# Fitting a nanobody to the loops and helices of mycothiol acetyltransferase

A protein surface that mixes exposed backbone, hydrophobic side chains and flexible charges asks several things of a binder at once. The nonpolar parts must be covered without crowding, and any polar group that loses its water needs a new partner. This was the problem posed by a site on mycothiol acetyltransferase from Roseovarius, approached here with a nanobody. All structures and effects on binding described here were computed, and none was measured.

The target sequence was: MKILIEPVNSDTLAFLDTALNQLSTGMGDTHRAGAATLQTALFGEYPVCHAMIARHADGATPLGAALFSPVFSTVRGCAGVYVSDLWVSPEMRGQALGKQLLAKVIKYAEDLWQAGYIRLAAYNDNAPALAFYEKLGFETVTGETGLALSGAPLRKLMGM

The starting nanobody, 116 residues long, was: EVQLVESGGGLVQAGGSLRLSCAASGSISDDNIMGWYRQAPGKQRVVVASITDDGSTRYSNSVKGRFTISRDNAKNTVYLQMNSLKPEDTAVYYCWLLLDVNLDYWGQGTQVTVSS

Modelled complex:
Amino acid sequence: MKILIEPVNSDTLAFLDTALNQLSTGMGDTHRAGAATLQTALFGEYPVCHAMIARHADGATPLGAALFSPVFSTVRGCAGVYVSDLWVSPEMRGQALGKQLLAKVIKYAEDLWQAGYIRLAAYNDNAPALAFYEKLGFETVTGETGLALSGAPLRKLMGM
Amino acid sequence: EVQLVESGGGLVQAGGSLRLSCAASGSISDDNIMGWYRQAPGKQRVVVASITDDGSTRYSNSVKGRFTISRDNAKNTVYLQMNSLKPEDTAVYYCWLLLDVNLDYWGQGTQVTVSS
């Protein structure tokens, strides 16, 4: 049975939404973007991310998904890709689909914006995911602290 | 579907040795990571050691030099040789198998108790 890994388009957005719901459920997350938010993010006037979907050539069930965005690093001197979500269906155990999805992501990003690296973050307490990435050759970024501004402080900065 | 069966736990005096084994069955790809985690009472489950399908190993600092992880790929079995055991090694030891980024499986755990 042939597995297709392809960029998400308007016809496959529903598969992506299903896949991301599965990922959120498995992580115990109660918040995620809905289908309308995904539509705007992927296909709106100012797209902010891309996605890959894996499925059987003749099937409707998602087998895997990746959500990713361009980034740029002046220190590295090149563009890269940030992977925000990576999910593999239990049905695909034994097929190494996570690695295949990442390979498609970087190929897509290399072709479109000359990406030369992949960046992502995993929770410190997710030792299984960290082991997966380490086996692929990912290295921990050291000497940095991740910082985010959101909610009321962000609105204040915006003059609101 | 995927099952992990641990064996080899028990009670041992400090300075002693135990050998844990874990057999995995079901649909298991060649590209995987196997390992052992442990959870002491009231503590978080933490990695002890892991080994890739091609034999690369990792150890936590607390067990390095005392524990040796190995595997038999023909039997889908991982082993943990635990030497020079200390009371702080007392925990439930869990077999662990990683088949993909979000596809991992756990055994039921085997108790290791090291008396002083």
């Amino acid at each position: 049975m042939k597995i297709l890994i392809e960029p998400v388009n308007s016809d496959t957005l529903a598969f992506l939404d299903t896949a991301l719901n599965q990922l959120s459920t498995g992580m115990g997350d109660t918040h995620r973007a809905g289908a309308a938010t995904l539509q705007t993010a992927l296909f709106g006037e100012y797209p902010v991310c891309h996605a890959m979907i894996a499925r059987h050539a003749d099937g409707a069930t998602p087998l895997g998904a990746a959500l990713f965005s361009p980034v740029f690093s002046t220190v590295r001197g090149c563009a890269g890709v940030y992977v925000s979500d990576l999910w593999v269906s239990p049905e695909m155990r034994g097929q190494a689909l996570g690695k295949q999805l990442l390979a498609k992501v970087i190929k897509y990003a290399e072709d479109l914006w000359q990406a030369g690296y992949i960046r992502l973050a995993a929770y410190n307490d997710n030792a299984p995911a960290l082991a997966f990435y380490e086996k692929l050759g990912f290295e921990t970024v050291t000497g940095e602290t991740g910082l985010a501004l959101s909610g009321a402080p962000l609105r204040k900065l915006m003059g609101m | 579907e995927v099952q992990l069966v641990e064996s080899g736990g028990g009670l041992v005096q400090a300075g002693g040795s135990l050998r844990l084994s874990c057999a995995a069955s079901g649909s298991i790809s060649d590209d995987n990571i196997m390992g052992w985690y442990r959870q002491a009472p009231g503590k978080q489950r933490v990695v002890v050691a892991s080994i890739t399908d091609d034999g690369s190993t990792r150890y936590s600092n607390s067990v390095k030099g005392r524990f040796t992880i190995s595997r038999d790929n023909a039997k889908n079995t991982v082993y943990l040789q635990m030497n020079s055991l200390k009371p702080e090694d007392t925990a439930v030891y869990y077999c662990w198998l990683l088949l993909d980024v979000n596809l991992d499986y756990w055994g039921q755990g085997t108790q290791v108790t090291v008396s002083s």

Numbering runs sequentially along each chain and follows no antibody scheme. In the starting model, the nanobody's CDR3 lay between the target's Leu86 to Gly98 stretch and its Ala127 to Lys135 helix. CDR1 and CDR2 formed salt bridges to the charged end of that helix. Each variant was built on the running best and compared with it.

## 1. Leu98Val

Leu98Val ranked higher than the starting design and became the running best. In CDR3, the leucine had touched target Pro128, Ala131 and Phe132, whereas valine reached only Pro128. Since less contact gave a better result, the shorter side chain may have let the loop settle more comfortably against the helix.

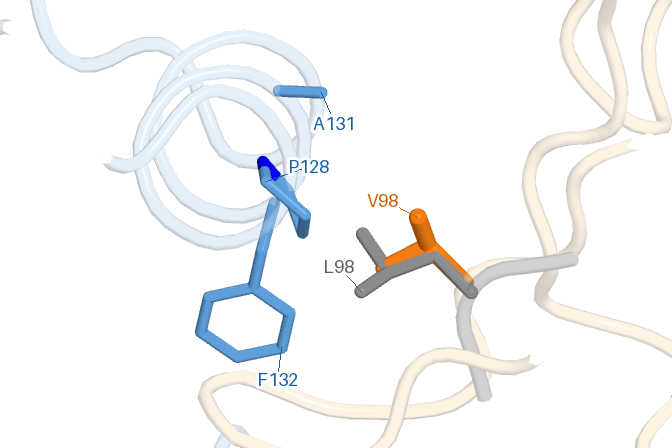
Leu98Val is shown with the old side chain in gray, the new one in orange, and target Pro128, Ala131 and Phe132 in blue. Here and below, any dashes link polar atoms that lie close in one sampled model; the discussion ignores those that don't recur across predictions.

## 2. Thr52Asp/Asp100Leu/Tyr105Glu

Thr52Asp/Asp100Leu/Tyr105Glu scored far below the running best and could not be placed reliably on the target. Binder Thr52 had rested against target Lys135, and Tyr105 had grazed target Arg93. Asp100 had touched target Val88 and hydrogen-bonded to the backbone of target Leu97 and Gly98. A leucine side chain cannot make those bonds, though its share of the loss was not isolated.

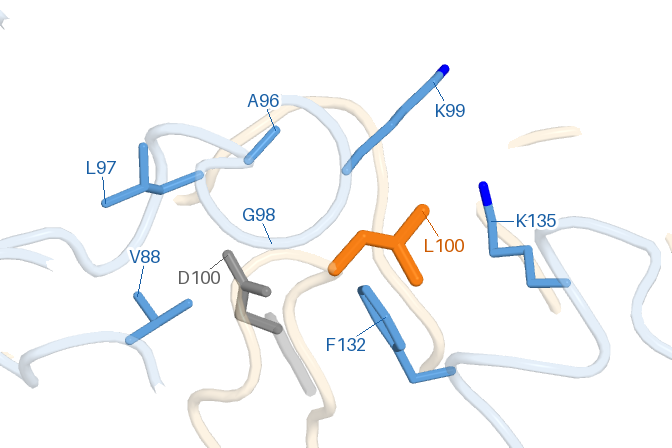
Asp100Leu is laid onto the earlier design's pose, near target Val88, Leu97 and Gly98.

## 3. Asp31Ser/Trp96Ser/Asp100Glu

Asp31Ser/Trp96Ser/Asp100Glu was predicted to diminish binding greatly, and no dependable complex emerged. The variant removed the CDR1 charge that paired with target Lys135 and the large ring that lay against target Ala131. It also lengthened the acid that met the target backbone, so any of the three substitutions could have contributed.

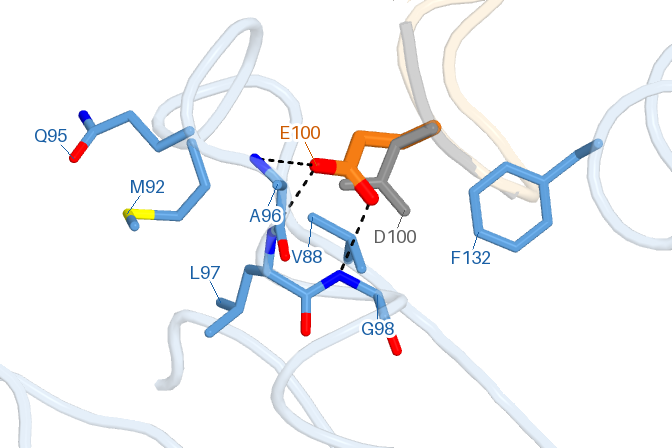
Asp100Glu is shown with target Val88, Ala96, Leu97 and Gly98.

## 4. Asp53Glu/Trp96Phe/Asn102Ser/Asp104Glu

Asp53Glu/Trp96Phe/Asn102Ser/Asp104Glu ranked far lower, with its position on the target left uncertain. Binder Asp53 had paired with target Lys135, while Trp96 and Asp104 had touched the helix. Asn102 had lain against target Trp87 and Val88, hydrogen-bonding to the latter's backbone. Every substitution kept its chemical class, which suggested that size or reach mattered somewhere in this set.

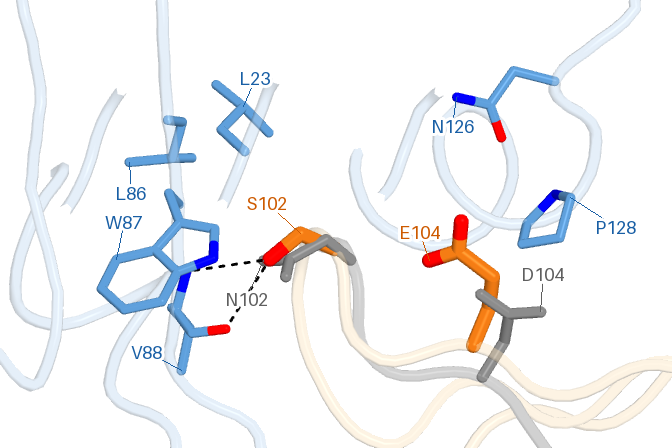
Asn102Ser and Asp104Glu are shown with target Trp87, Val88 and Pro128.

## 5. Ser29Gly/Asp53Ile/Leu99Pro

Ser29Gly/Asp53Ile/Leu99Pro was expected to be a much weaker binder, and its docking was unresolved. Isoleucine could not preserve the CDR2 salt bridge to target Lys135. Binder Ser29 had touched target Gly94, and Leu99 had only brushed that loop, but glycine and proline alter backbone freedom and may have reshaped CDR1 and CDR3.

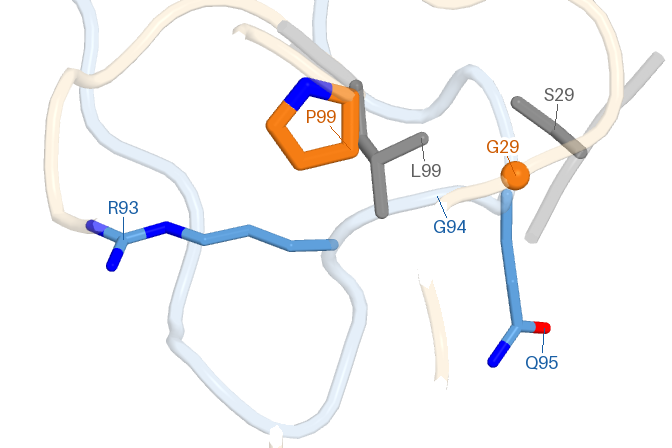
Leu99Pro and Ser29Gly are shown beside target Arg93, Gly94 and Gln95.

## 6. Ser27Asp/Val101Ile/Asp104Gly/Tyr105Arg

Ser27Asp/Val101Ile/Asp104Gly/Tyr105Arg scored far below the running best. Binder Ile101 kept valine's contacts with target Leu86, Phe132 and Tyr133 and added Val88 and Ala129. Binder Leu99 and Trp106 also settled against target Arg93 and Pro128, respectively. However, Gly104 gave up the Pro128 contact, and neither Asp27 nor Arg105 engaged the target steadily. A looser CDR3 may have outweighed the extra packing.

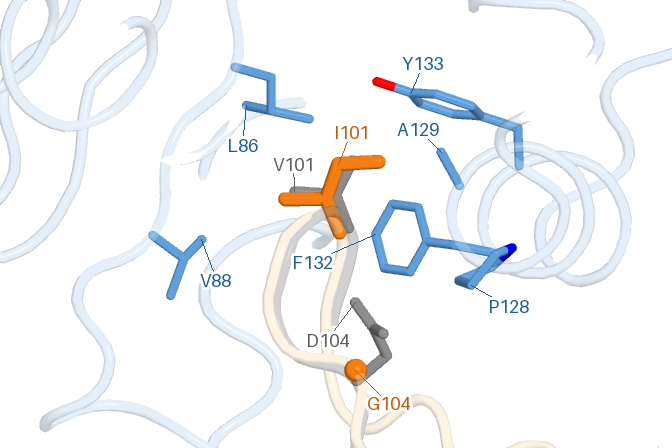
Val101Ile and Asp104Gly are shown with target Leu86, Pro128, Phe132 and Tyr133.

## 7. Ser29Thr

Ser29Thr ranked lower. Threonine touched target Gly94 just as serine had, and the binder's framework Tyr37 gained a contact with target Pro128 and hydrogen bonds to the backbone of target Asp125 and Ala127. These contacts did not explain the decline.

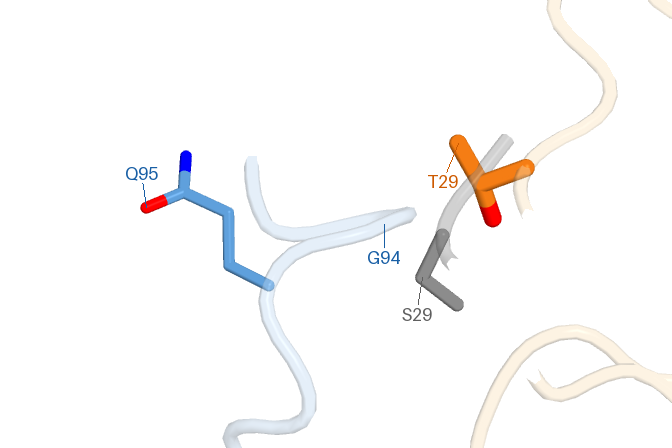
Ser29Thr is shown beside target Gly94 and Gln95.

## 8. Ser27Thr/Asp100Ser/Val101Gln/Asp104Phe

Ser27Thr/Asp100Ser/Val101Gln/Asp104Phe scored about level with the running best and was not kept. Binder Ser100 still touched target Val88 but lost the hydrogen bonds to target Leu97 and Gly98. Gln101 occupied the hydrophobic patch and bonded to the backbone of target Leu86, while Phe104 stayed on target Pro128 and Thr27 remained peripheral.

Elsewhere, binder Ser29 gained a main-chain hydrogen bond with target Arg93, and CDR3 shed some contact with target Val88 and Ser89. Gains may have balanced losses, so the aspartate's bonds appeared dispensable in this combination.

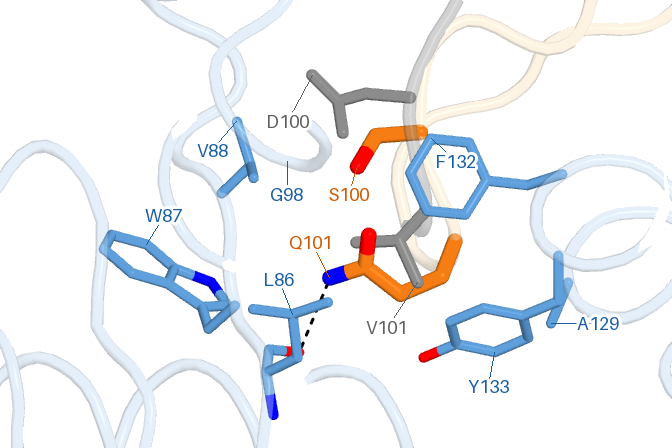
Val101Gln and Asp100Ser are shown with target Leu86, Val88, Gly98 and Phe132.

## 9. Thr52Ser/Arg58Lys/Val101Leu

Thr52Ser/Arg58Lys/Val101Leu was predicted to diminish binding sharply and gave no trustworthy arrangement of the two proteins. In CDR2, Thr52 and Arg58 had met target Lys135 and Glu134. Leucine branches farther from the backbone than valine and might have fitted poorly among target Leu86, Phe132 and Tyr133, although it was not tried alone.

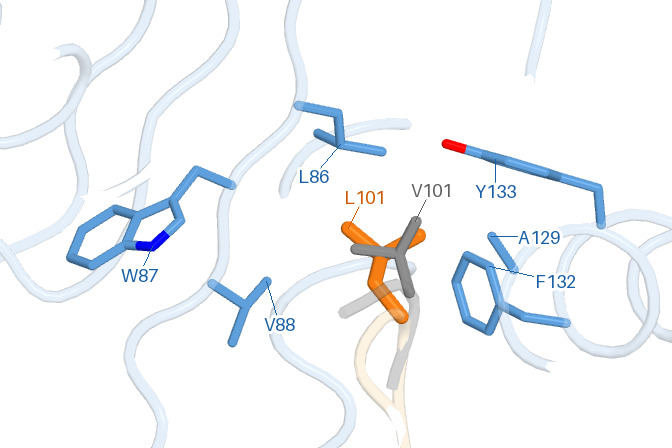
Val101Leu is shown among target Leu86, Val88, Phe132 and Tyr133.

## 10. Arg58Lys

Arg58Lys alone left the ranking essentially unchanged and was not adopted. Lysine lay against target Glu134 and preserved the salt bridge, so either positive side chain seemed adequate. This pointed to Thr52Ser, Val101Leu or the combination as the source of the preceding loss.

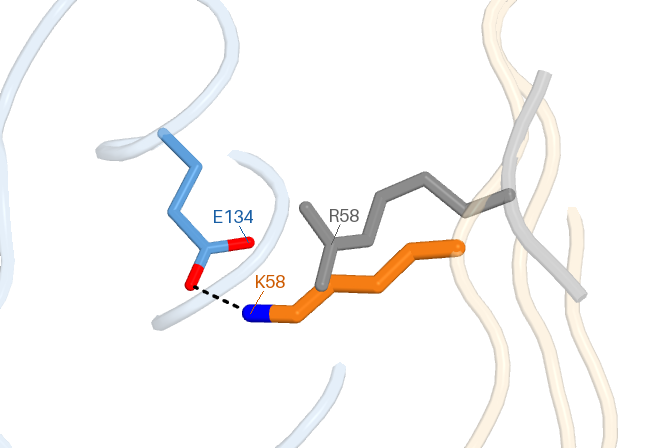
Arg58Lys is shown with target Glu134.

## 11. Asp31Tyr/Arg58Lys/Val98Asn/Leu103Ile

Asp31Tyr/Arg58Lys/Val98Asn/Leu103Ile was expected to be a stronger binder, and all four substitutions passed into the running best. Binder Tyr31 replaced a salt bridge to target Lys135 with packing, Lys58 still paired with target Glu134, and Asn98 stayed on target Pro128. Ile103 retained target Val88, Pro90 and Arg93 but let go of Ser89.

Framework Tyr37 gained hydrogen bonds to the backbone of target Asp125 and Ala127. The same bonds had appeared in the lower-ranked Ser29Thr variant, so they were an insufficient explanation, and no single substitution could be credited.

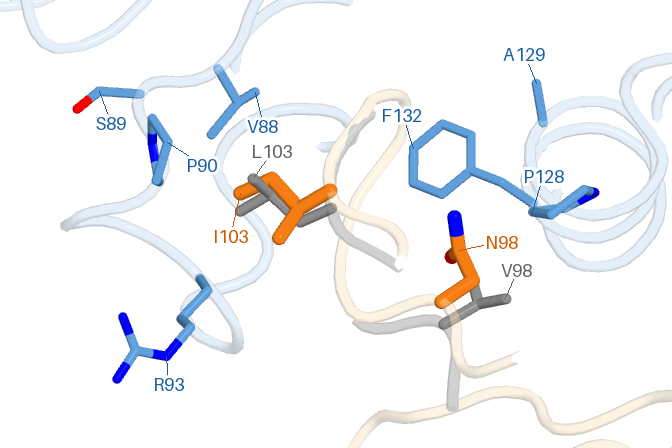
Leu103Ile and Val98Asn are shown with target Val88, Pro90, Arg93 and Pro128.

## 12. Asp100Asn

Asp100Asn ranked far below the new running best, with no convincing bound structure. The aspartate had bonded to the backbone of target Leu97 and Gly98 at the start of a helix, where exposed NH groups commonly favor a negative charge. Asparagine has a similar size but is neutral and replaces an acceptor oxygen with a donor group, which probably spoiled this match. Serine had been tolerated here, but it was smaller and came with potentially compensating substitutions.

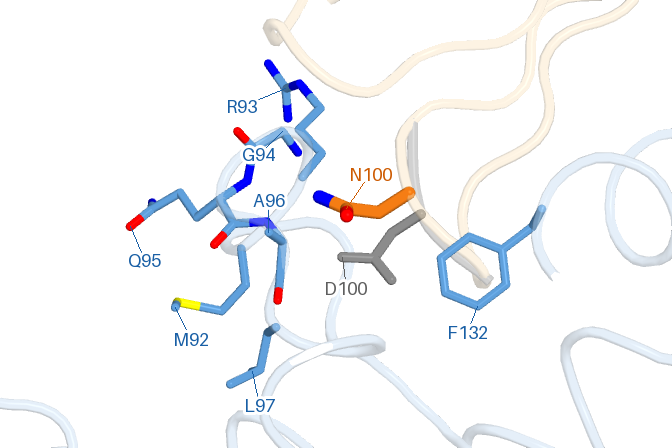
Asp100Asn is laid onto the earlier design's pose, near target Gly94, Gln95, Ala96 and Leu97.

## 13. Ile33Gly/Asn98Tyr/Asp100Pro

Ile33Gly/Asn98Tyr/Asp100Pro was expected to be a far weaker binder, and its placement remained unsettled. Glycine removed the CDR1 side chain that covered target Ala131 and Lys135, tyrosine added bulk near target Pro128, and proline eliminated the acid at binder position 100. Each was a plausible liability, and their effects could not be separated.

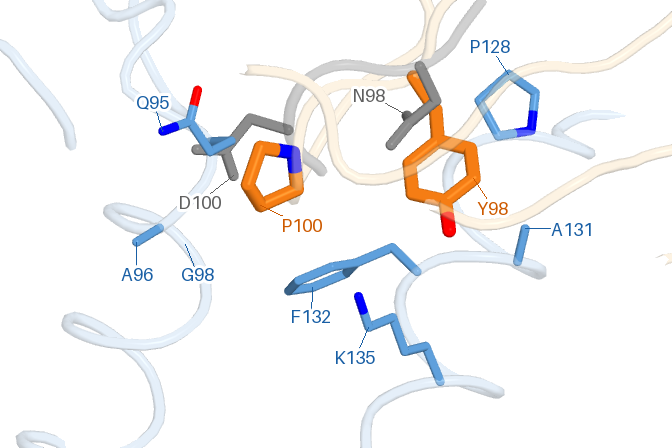
Asp100Pro and Asn98Tyr are shown with target Gly98, Pro128, Ala131 and Phe132.

## 14. Ser50Gly

Ser50Gly scored far below the running best. This CDR2 serine had only skimmed target Ala131, and glycine made no lasting contact. Binder Tyr37 lost its hydrogen bonds to the target backbone and Val47 left target Ala127, while Tyr31 and Tyr105 gained contacts with target Lys99 and Arg93. Such scattered changes suggested that the serine helped maintain the shape of the binding face.

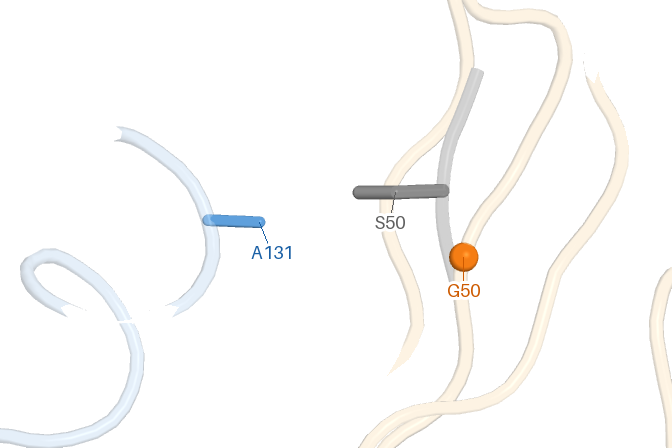
Ser50Gly is shown beside target Ala131.

## 15. Tyr31Phe/Asn98Ser/Val101Ile/Tyr105Asp

Tyr31Phe/Asn98Ser/Val101Ile/Tyr105Asp was predicted to diminish binding greatly. Several new contacts looked attractive: binder Phe31 reached target Phe132, Ile101 made a main-chain hydrogen bond with target Ala129, and Asp105 formed a salt bridge with target Arg93. Against these, Ser98 nearly lost target Pro128, and binder Ile33, Tyr37 and Asn102 parted from target Lys135, Pro128 and Trp87, respectively. The lost packing may have mattered more than the additions.

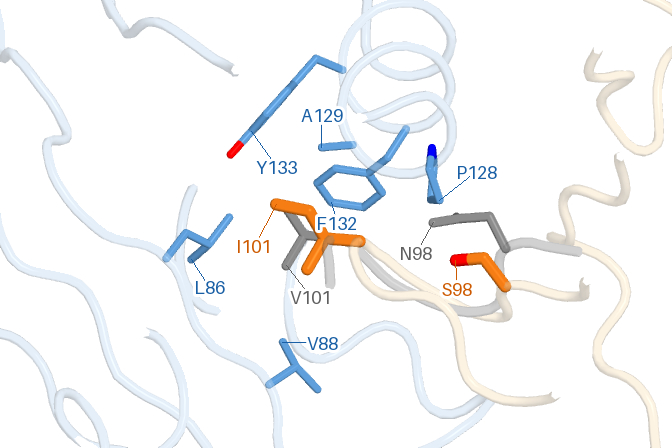
Val101Ile and Asn98Ser are shown with target Leu86, Pro128, Ala129 and Phe132.

## 16. Tyr31Ser

Tyr31Ser ranked about the same, so tyrosine stayed. Serine formed a hydrogen bond to target Lys135 where the ring had lain against it. Lysine offers both a hydrocarbon stem and a polar tip, which may explain why such different partners served equally well.

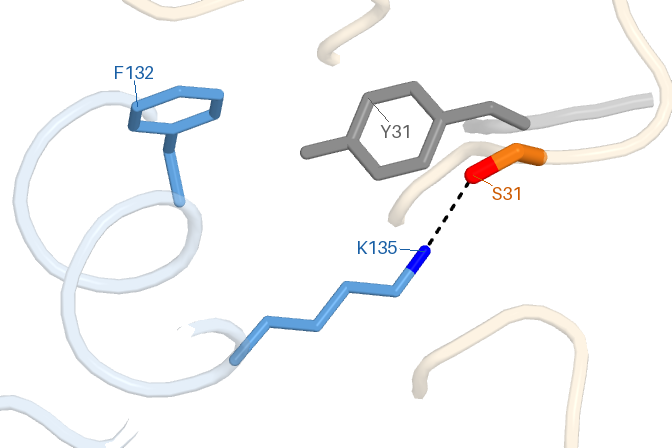
Tyr31Ser is shown with target Phe132 and Lys135.

## 17. Ser29Pro/Val101Ile/Asp104Ser

Ser29Pro/Val101Ile/Asp104Ser was predicted to boost binding and became the running best. Binder Pro29 stayed on target Gly94 and Ser104 on target Pro128, while Ile101 added target Ala129 to valine's contacts. In CDR1, Ser27 gained a backbone hydrogen bond to target Arg93 and Tyr31 reached target Gly94, although framework Tyr37 lost its hold on target Asp125 and Ala127.

Proline may have stiffened CDR1 while isoleucine filled the hydrophobic patch more fully. Yet Val101Ile had also appeared in two much poorer variants, so it did not ensure a gain.

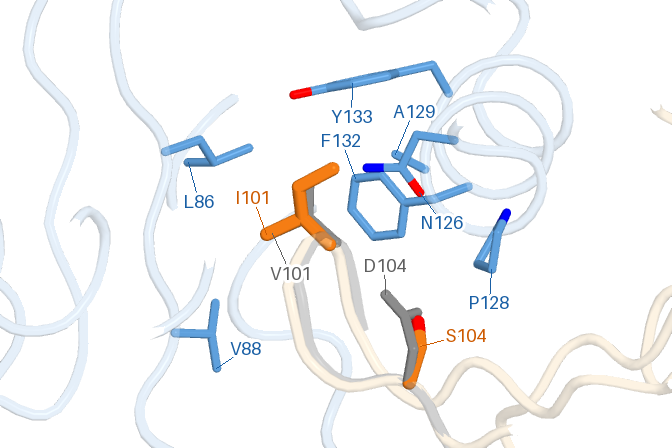
Val101Ile and Asp104Ser are shown with target Leu86, Pro128, Ala129, Phe132 and Tyr133.

## 18. Asn98Val

Asn98Val ranked far lower, and asparagine was retained. Valine still touched target Pro128, but binder Trp96 lost that residue, Tyr31 left target Gly94, and Leu99 lost its main-chain hydrogen bond to the same glycine. Added packing by binder Lys58 and Ile101 evidently did not compensate. Although valine had beaten leucine earlier, asparagine seemed to support the surrounding loops better in this sequence.

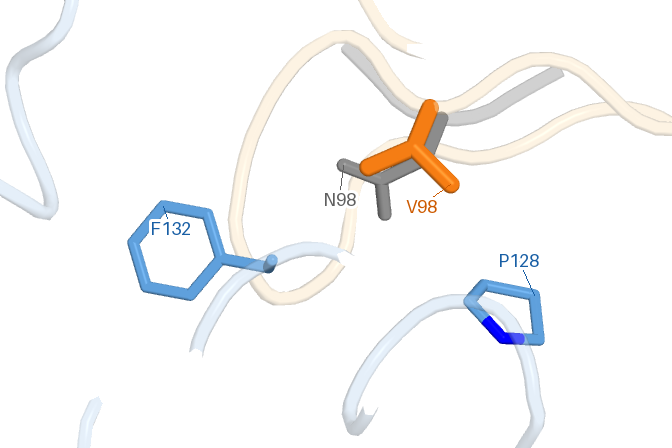
Asn98Val is shown with target Pro128 and Phe132.

## The final design and what the target favored

The overall best was variant 17, which ranked far higher than the start and differed from it by Ser29Pro/Asp31Tyr/Arg58Lys/Leu98Asn/Val101Ile/Leu103Ile/Asp104Ser. Its interface was predicted with confidence.

Its sequence was: EVQLVESGGGLVQAGGSLRLSCAASGSIPDYNIMGWYRQAPGKQRVVVASITDDGSTKYSNSVKGRFTISRDNAKNTVYLQMNSLKPEDTAVYYCWLNLDINISYWGQGTQVTVSS

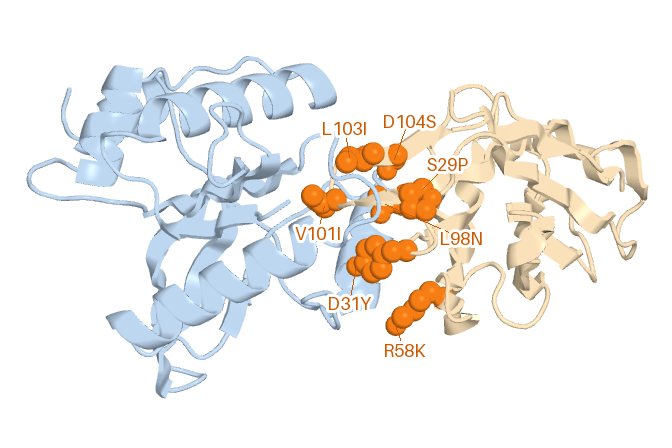
The whole final complex is shown with the target in pale blue, the binder in pale orange, and side chains that differ from the start as orange spheres.

The predictions favored a CDR3 that combined backbone recognition with hydrophobic packing. Binder Asp100 met the backbone of target Leu97 and Gly98, and Asn102 met that of target Val88. Between them, valine or isoleucine at position 101 covered target Leu86, Phe132 and Tyr133, with glutamine tolerated in one combination. An aliphatic residue at binder position 103 suited target Val88 and Pro90. Against target Pro128, the favored arrangement was binder Trp96 with asparagine at position 98.

Around this core, the best models kept binder Ile33, Thr52 and the acidic Asp53 against target Lys135, though none was tested alone. There was more freedom at binder position 31, where tyrosine and serine were comparable, and at 58, which accepted arginine or lysine.

The clearest substitutions to avoid were Asp100Asn, Ser50Gly and, in the final sequence, Asn98Val, with a smaller penalty for Ser29Thr. Every variant that introduced glycine ranked far lower, although only Ser50Gly isolated the effect. Overall, the predictions favored side chains that appeared to keep the loops seated together, and extra contacts alone were a poor guide to improvement.